# Designing a nanobody against a HEAT repeat protein

The target is a HEAT repeat domain-containing protein from Limnospira, possibly just one domain of it.

Target sequence: MMKDKCIDELIDILETTTDERTRRRAAENLGQIGKGNKTAISALVNLLETTTDKSTRIQAAENLGQIHPELGREWLAHPFTLTKPSDSAVY

Starting nanobody, numbered sequentially along the chain: EVQLVESGGGLVQAGGSLRLFCAASGFEFEFYSMAWLRQAPGKRREWVALIRVLGGTEYADSVKDRFTISRDNAKNTVSLQMNSLKPEDTAIYFCARILFLRVDLWGQGTQVTVSS

The predicted pose of the binder on its target:
């Protein structure tokens, strides 16, 4: 219960912040407390797929590997993100 | 076995509606973005709609406001509600699994034919 509330607050930071350092810190904290938490895993995957900042992508991938090793291995197998499929993005 | 199976295609008159379904199996569906693409005769495969892991959606301009993509993580399904269909929507529609902005798994496709 308390850990889930912290995870929800970290995800809210990811969604609302305009500062990439703050976003990376939130991603790092999700990697530390998000073991076994599906919401934390989903948030890091979403961050990997939506971020344009290279440092944030690296941080998100590292922390995803800590809380879901299989998806982390799939990232390592294809270490560079391909171009998004559309220019009409609403997220 | 890891697979995507589409259904719901068919013949419909212009102005009508169809709902496509995609059943996913063999993987942790909730961690993947999902998409619908289509290929009309003699044309390249094109993006139709995307639904992200956290529910964000994206549509091709040609289908915006007529089509709605949705997902059900409890049932491992992706749906495409297609309203106000036009003959130019005639195509084979494919379900696709997206990981890290790449299609890494395709369904076999379902035919949609819109007659005038």
């Amino acid at each position: 219960m308390m850990k889930d509330k912290c995870i929800d607050e970290l995800i809210d930071i990811l969604e609302t912040t305009t500062d990439e350092r703050t976003r990376r810190r939130a991603a790092e904290n999700l990697g530390q407390i998000g073991k076994g938490n599906k919401t934390a895993i989903s948030a890091l995957v979403n961050l990997l797929e939506t971020t344009t900042d290279k440092s944030t992508r690296i941080q998100a991938a590292e922390n995803l590997g800590q809380i879901h090793p299989e998806l982390g291995r799939e990232w390592l197998a294809h270490p560079f993100t391909l171009t998004k499929p559309s220019d009409s993005a609403v997220y | 076995e890891v697979q995507l199976v589409e259904s719901g295609g068919g013949l419909v008159q212009a102005g009508g509606s169809l709902r496509l379904f995609c059943a996913a199996s063999g993987f942790e569906f909730e961690f993947y973005s999902m998409a619908w693409l289509r290929q009309a005769p003699g044309k390249r495969r094109e993006w139709v709609a995307l639904i992200r892991v956290l529910g964000g959606t994206e549509y091709a301009d040609s289908v915006k406001d007529r089509f709605t993509i949705s997902r059900d993580n409890a049932k491992n399904t992706v749906s495409l509600q297609m309203n106000s269909l036009k003959p130019e929507d005639t195509a084979i529609y494919f379900c696709a699994r997206i990981l890290f902005l790449r299609v890494d798994l395709w369904g076999q496709g379902t035919q949609v034919t819109v007659s005038s």

All structures and binding outcomes here are computer predictions, with no laboratory measurement behind them.

## CDR3 and the surface around target W75

What happens when the starting nanobody receives E58D in CDR2 and F100N in CDR3?

Result: The pair is predicted to be advantageous, and this mutant becomes the current lead. F100 lies against target L48, L64, E74 and W75, with its backbone hydrogen-bonded to E49. N100 keeps W75, touches H78, and hydrogen-bonds to R57 and the H78 backbone, so a small amide may suit this partly polar site. D58 loses the hydrogen bond to target S86, while binder L99 gains W75 and binder R52 leaves target T50. Neither change can be credited alone.

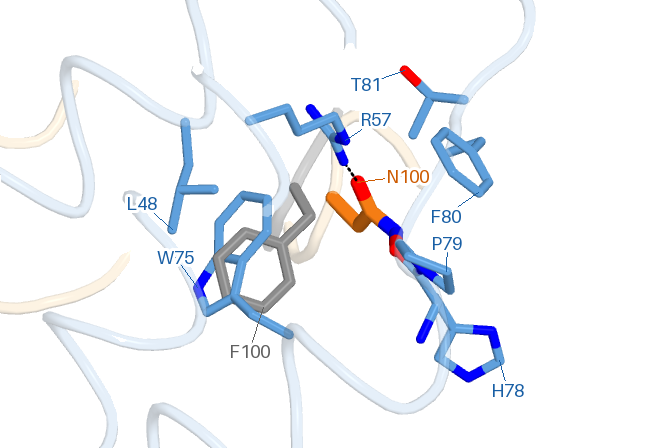
F100N near target R57, W75 and H78, with the old side chain gray, the new one orange and target residues blue. Only one of the repeated predictions is pictured each time, with dashes for its possible hydrogen bonds; the description keeps to bonds found in a majority of the models.

How does the current lead respond to L99Y and L101N, both in CDR3?

Result: The prediction is that they are severely damaging, and no reliable binding pose emerges. In the lead, L99 rests on target E74 and W75, and L101 on T83 and P85. Tyrosine may be too bulky for the first site, or asparagine too polar for the second.

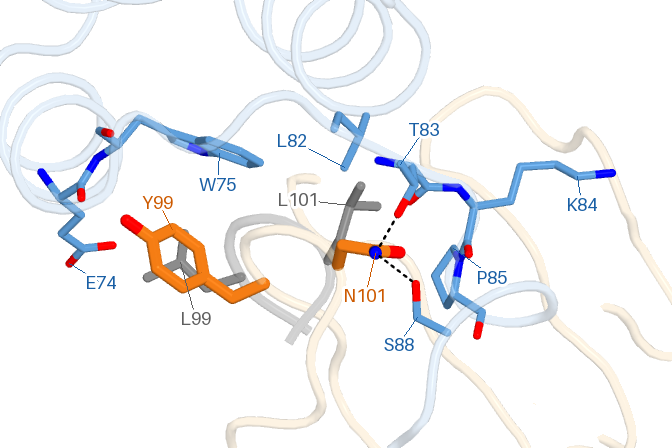
L99Y and L101N with target E74, W75, T83 and P85.

What about V53I in CDR2 together with N100E?

Result: This mutant is also predicted to be severely damaging, with no trustworthy pose. V53 sits against target S42 and V45, where an extra carbon might not fit. Glutamate could in principle pair with target R57, but it is longer than N100 and cannot donate a side-chain hydrogen bond to the target's backbone.

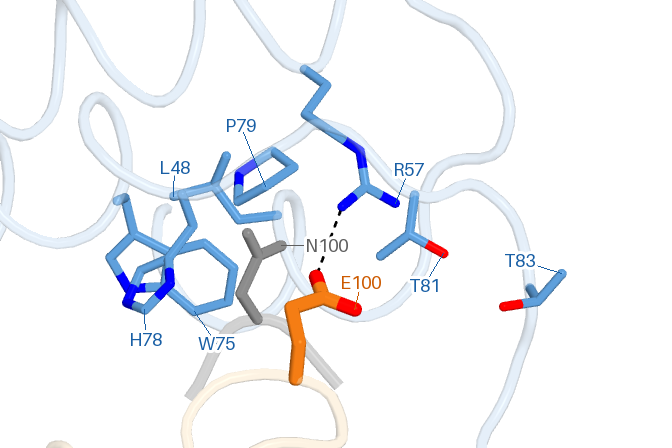
N100E among target R57, W75, H78 and P79.

## CDR2 and the helix carrying target E49

What follows from reversing a CDR2 charge with R52E, alongside I98T in CDR3?

Result: The combination is predicted to be advantageous, and both changes enter the current lead. R52 only grazes target N46 and E49, whereas E52 forms a salt bridge with K84 and lies against E49, despite their like charges. Binder V53 gains packing and a backbone hydrogen bond with target E49, and L99 reaches H78. Position 98 goes from brushing target P85 to no consistent contact. The salt bridge is a plausible source of the gain, though it is not tested alone.

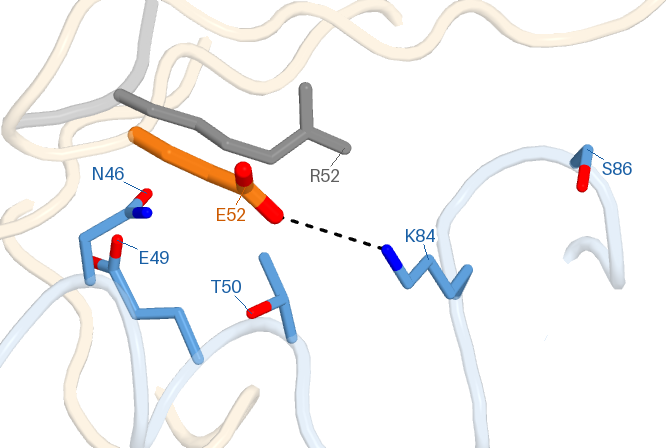
R52E beside target N46, E49 and K84.

How do F31I in CDR1 and L54D in CDR2 fare?

Result: They are predicted to be highly damaging, leaving the complex without a dependable model. The F31 ring covers target K38, I41, H68 and L71, a patch that isoleucine may fill poorly. L54 lies on target S42 and N46, and aspartate would replace that nonpolar cover with a charge.

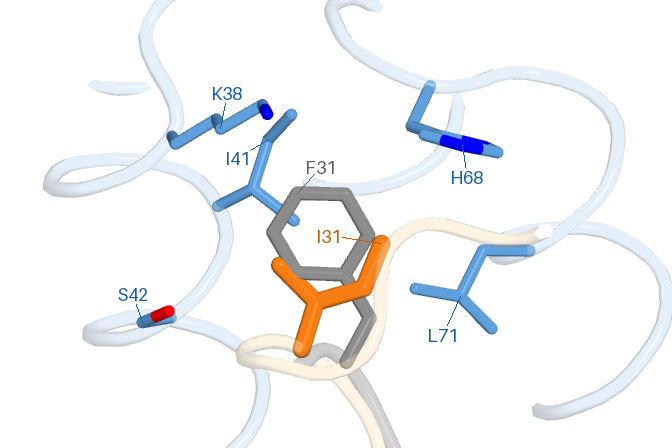
F31I facing target K38, I41, H68 and L71.

What do the closer substitutions L54I and N100D do?

Result: A damaging effect is predicted. I54 keeps target S42 and N46. D100 turns the hydrogen bond with target R57 into a salt bridge and holds W75, but trades H78 and the lead's backbone bond to P79 for similar contacts with T81. Binder V53 also stops packing on target E49. An added salt bridge does not guarantee a better interface.

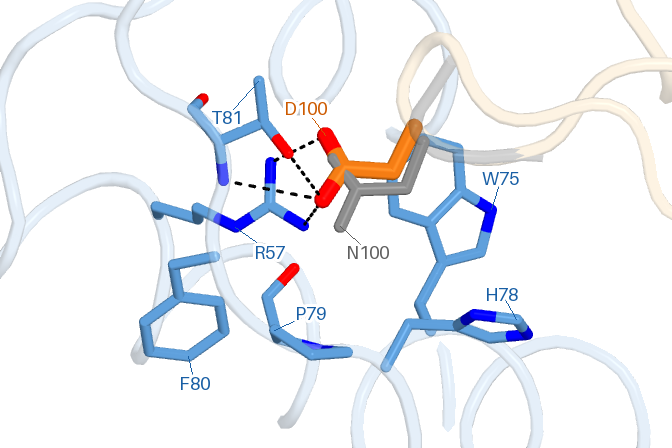
N100D with target R57, W75, H78, P79 and T81.

What if L54A is combined with V103E in CDR3?

Result: This pair is predicted to be damaging too. A54 still touches target N46 but no longer reaches S42, and position 103 merely skims target Y91 before and after. Binder N100 gains target T81, while framework L37 loses target V90. Reduced packing may explain the decline, although the new charge could contribute.

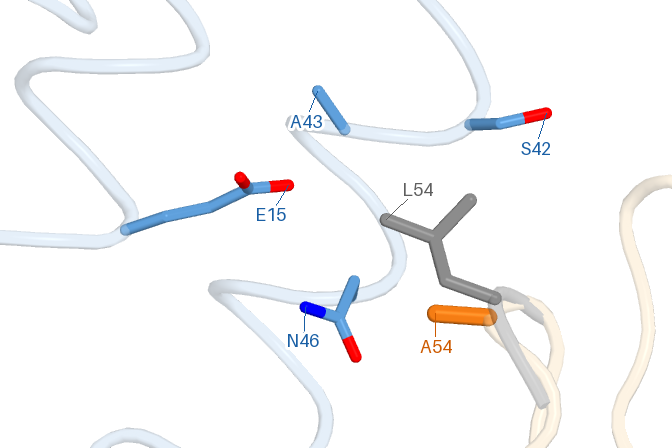
L54A next to target S42 and N46.

## CDR1, CDR2 and their neighbours

Where does E28V in CDR1, paired with N100D, take the design?

Result: The changes are predicted to be strongly damaging. V28 cannot make the hydrogen bond that E28 forms with target H68. D100 again pairs with R57 and touches W75, but has neither H78 nor a bond to the target's backbone. The drop exceeds that of the earlier N100D mutant, suggesting that E28 matters, though that mutant also carried L54I.

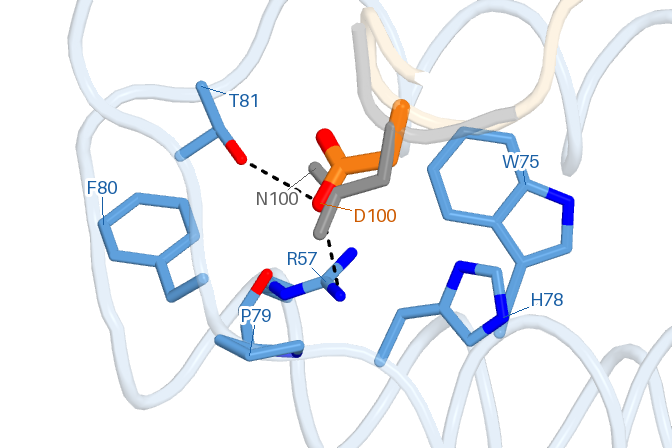
N100D near target R57, W75, H78 and P79.

What is the effect of V53W with L101I?

Result: Together they are predicted to be severely damaging, and the binder finds no convincing placement. V53 nestles against target S42, V45 and E49, where tryptophan probably lacks room. Isoleucine's different branching might also disturb the fit of position 101 on target T81, T83 and K84.

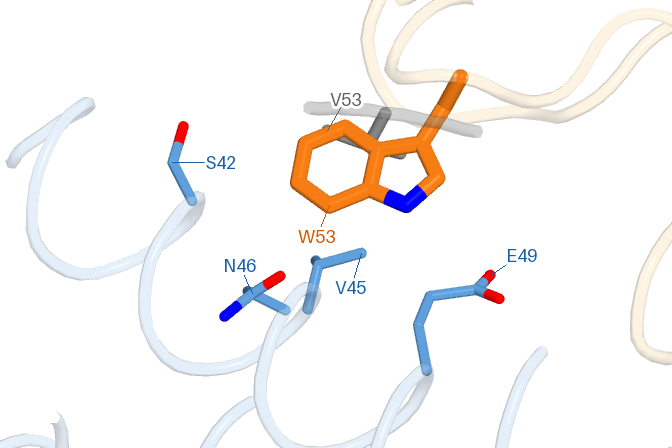
V53W against target S42, V45 and E49.

And what of a smaller side chain there, V53A, with D58N?

Result: The predicted effect is again strongly damaging. A53 preserves the backbone hydrogen bond to target E49 but loses its packing on S42, V45 and E49. D58 has only glancing contact with target K84 and P85, and N58 has nothing consistent. Binder L99 loses target H78, although N100 gains a bond to its backbone. With the isoleucine and tryptophan mutants, this suggests that the site closely matches valine.

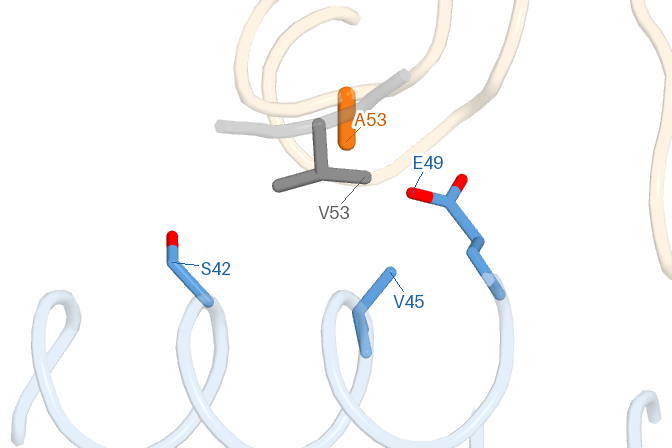
V53A with target S42, V45 and E49.

How does the binder take Y32N in CDR1 and E52D in CDR2?

Result: The pair is predicted to be damaging, and the binder adopts a different pose. In the lead, Y32 rests on target L71 and hydrogen-bonds to E74, while E52 pairs with K84. Now N32 only brushes target E62 and Q66, and D52 lies on I58. Shortening both side chains may remove anchors for the original orientation.

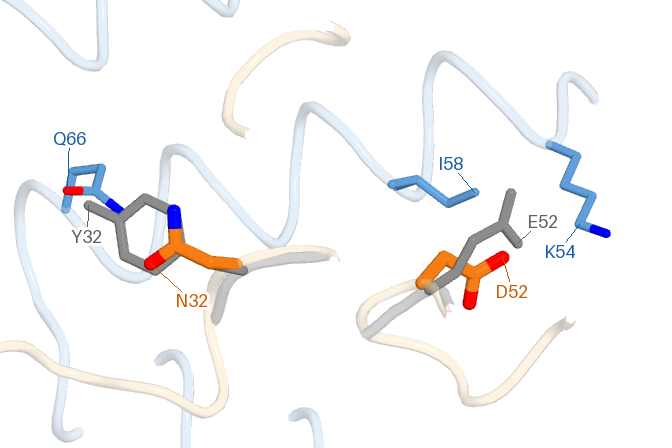
E52D and Y32N near target K54, I58 and Q66, with the old binder laid onto the new pose.

What comes of S33E in CDR1 together with N100D?

Result: These changes are predicted to be severely damaging, and no pose can be trusted. S33 hydrogen-bonds to target E49, so glutamate would put a larger, like-charged group beside it, with binder E52 already nearby. N100D is once more part of a weaker design, though never on its own.

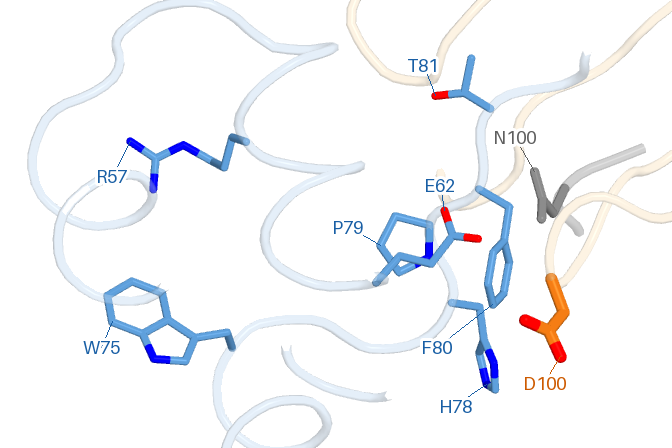
N100D in the neighbourhood of target R57, W75 and H78.

How do E28R and D58Y affect the current lead?

Result: A highly damaging outcome is predicted, without a reliable complex. Arginine replaces the acid that hydrogen-bonds to target H68 and puts a positive charge in the region of target K38. Tyrosine adds bulk where D58 scarcely meets target K84 and P85. Either could be responsible.

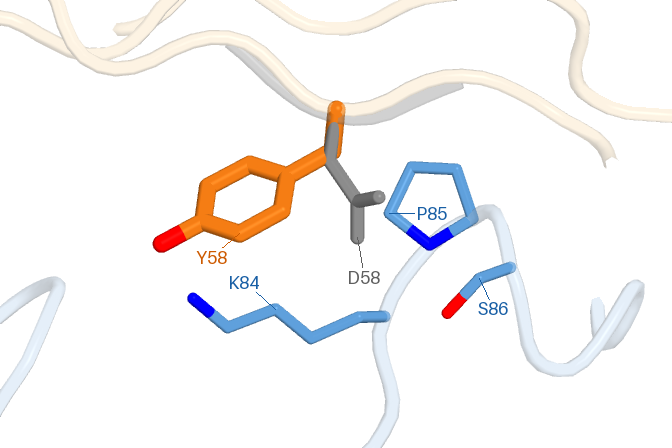
D58Y near target K84, P85 and S86, with the mutant laid onto the earlier design's pose.

What does F31N do in company with L50F in CDR2?

Result: The mutant is predicted to be severely damaging, and its placement is unresolved. Asparagine removes the aromatic cover from target K38, I41, H68 and L71, and phenylalanine enlarges a side chain that rests on target P85. As with F31I, loss of the ring is a plausible cause.

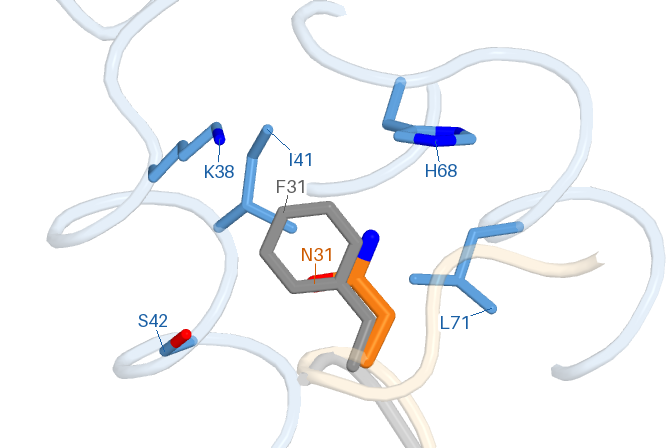
F31N by target K38, I41, H68 and L71, with the mutant laid onto the earlier design's pose.

What happens if L50F is paired with L54F instead?

Result: This combination is predicted to be damaging, though less so. F50 loses target P85. F54 keeps S42 and N46 and adds A43, but binder V53 loses both interactions with target E49, and L101 leaves K84. The larger rings may unseat their neighbours. Since L50F still permits a pose here, F31N probably contributes to the previous mutant's steeper fall.

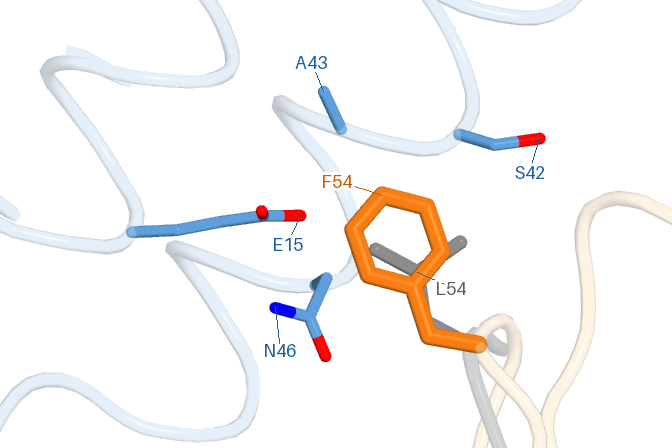
L54F alongside target S42, A43 and N46.

## CDR3 beside target H78

What do L99I and D104T, both in CDR3, bring?

Result: They are predicted to be advantageous, and both join the current lead. I99 touches target E74, W75 and H78, just as leucine does. D104 has no consistent target contact, and T104 only grazes H78. Binder N100 gains a hydrogen bond to the H78 backbone. A subtly better-seated loop is possible, but these small differences do not fully explain the gain.

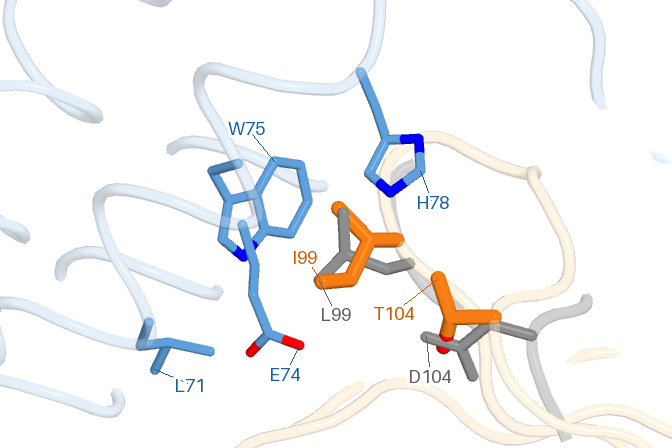
L99I and D104T with target E74, W75 and H78.

## The assembled interface

The best design carries R52E, E58D, I98T, L99I, F100N and D104T. Its predicted binding is far better than the starting nanobody's, although the modelled interface is only moderately certain.

Final sequence: EVQLVESGGGLVQAGGSLRLFCAASGFEFEFYSMAWLRQAPGKRREWVALIEVLGGTDYADSVKDRFTISRDNAKNTVSLQMNSLKPEDTAIYFCARTINLRVTLWGQGTQVTVSS

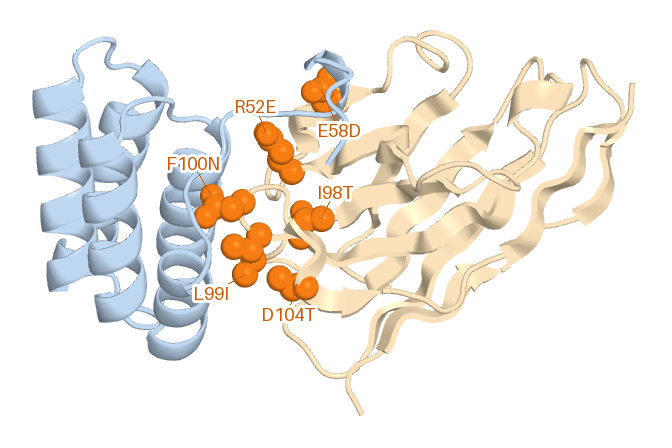
The whole final complex, with the target pale blue, the binder pale orange and side chains that differ from the start as orange spheres.

So what does this target want? Every mutant carries two changes, so individual preferences remain inferences.

In CDR1, the predictions favor an aromatic F31 over target K38, I41, H68 and L71. Around it, E28 hydrogen-bonds to target H68, E30 pairs with K38, Y32 reaches L71 and E74, and a small S33 hydrogen-bonds to E49.

In CDR2, they favor a glutamate at 52 that reaches target K84, a compact valine at 53 against S42, V45 and E49, and leucine at 54 by N46. Nearby, framework W47 rests on target P85 and Y91.

In CDR3, they favor aliphatic side chains at 99, against target E74, W75 and H78, and at 101, against T81, T83 and K84. Between them, a neutral N100 hydrogen-bonds to target R57 and the backbone of H78 and P79. Binder R97 adds a salt bridge to target E74, and R102 lies on H78 and P79.

The predictions argue against acids at binder positions 33, 54 and 100, losing the ring at 31 or the acid at 28, shortening 32 and 52 together, resizing 53, and adding aromatic bulk at 50, 54, 58 or 99.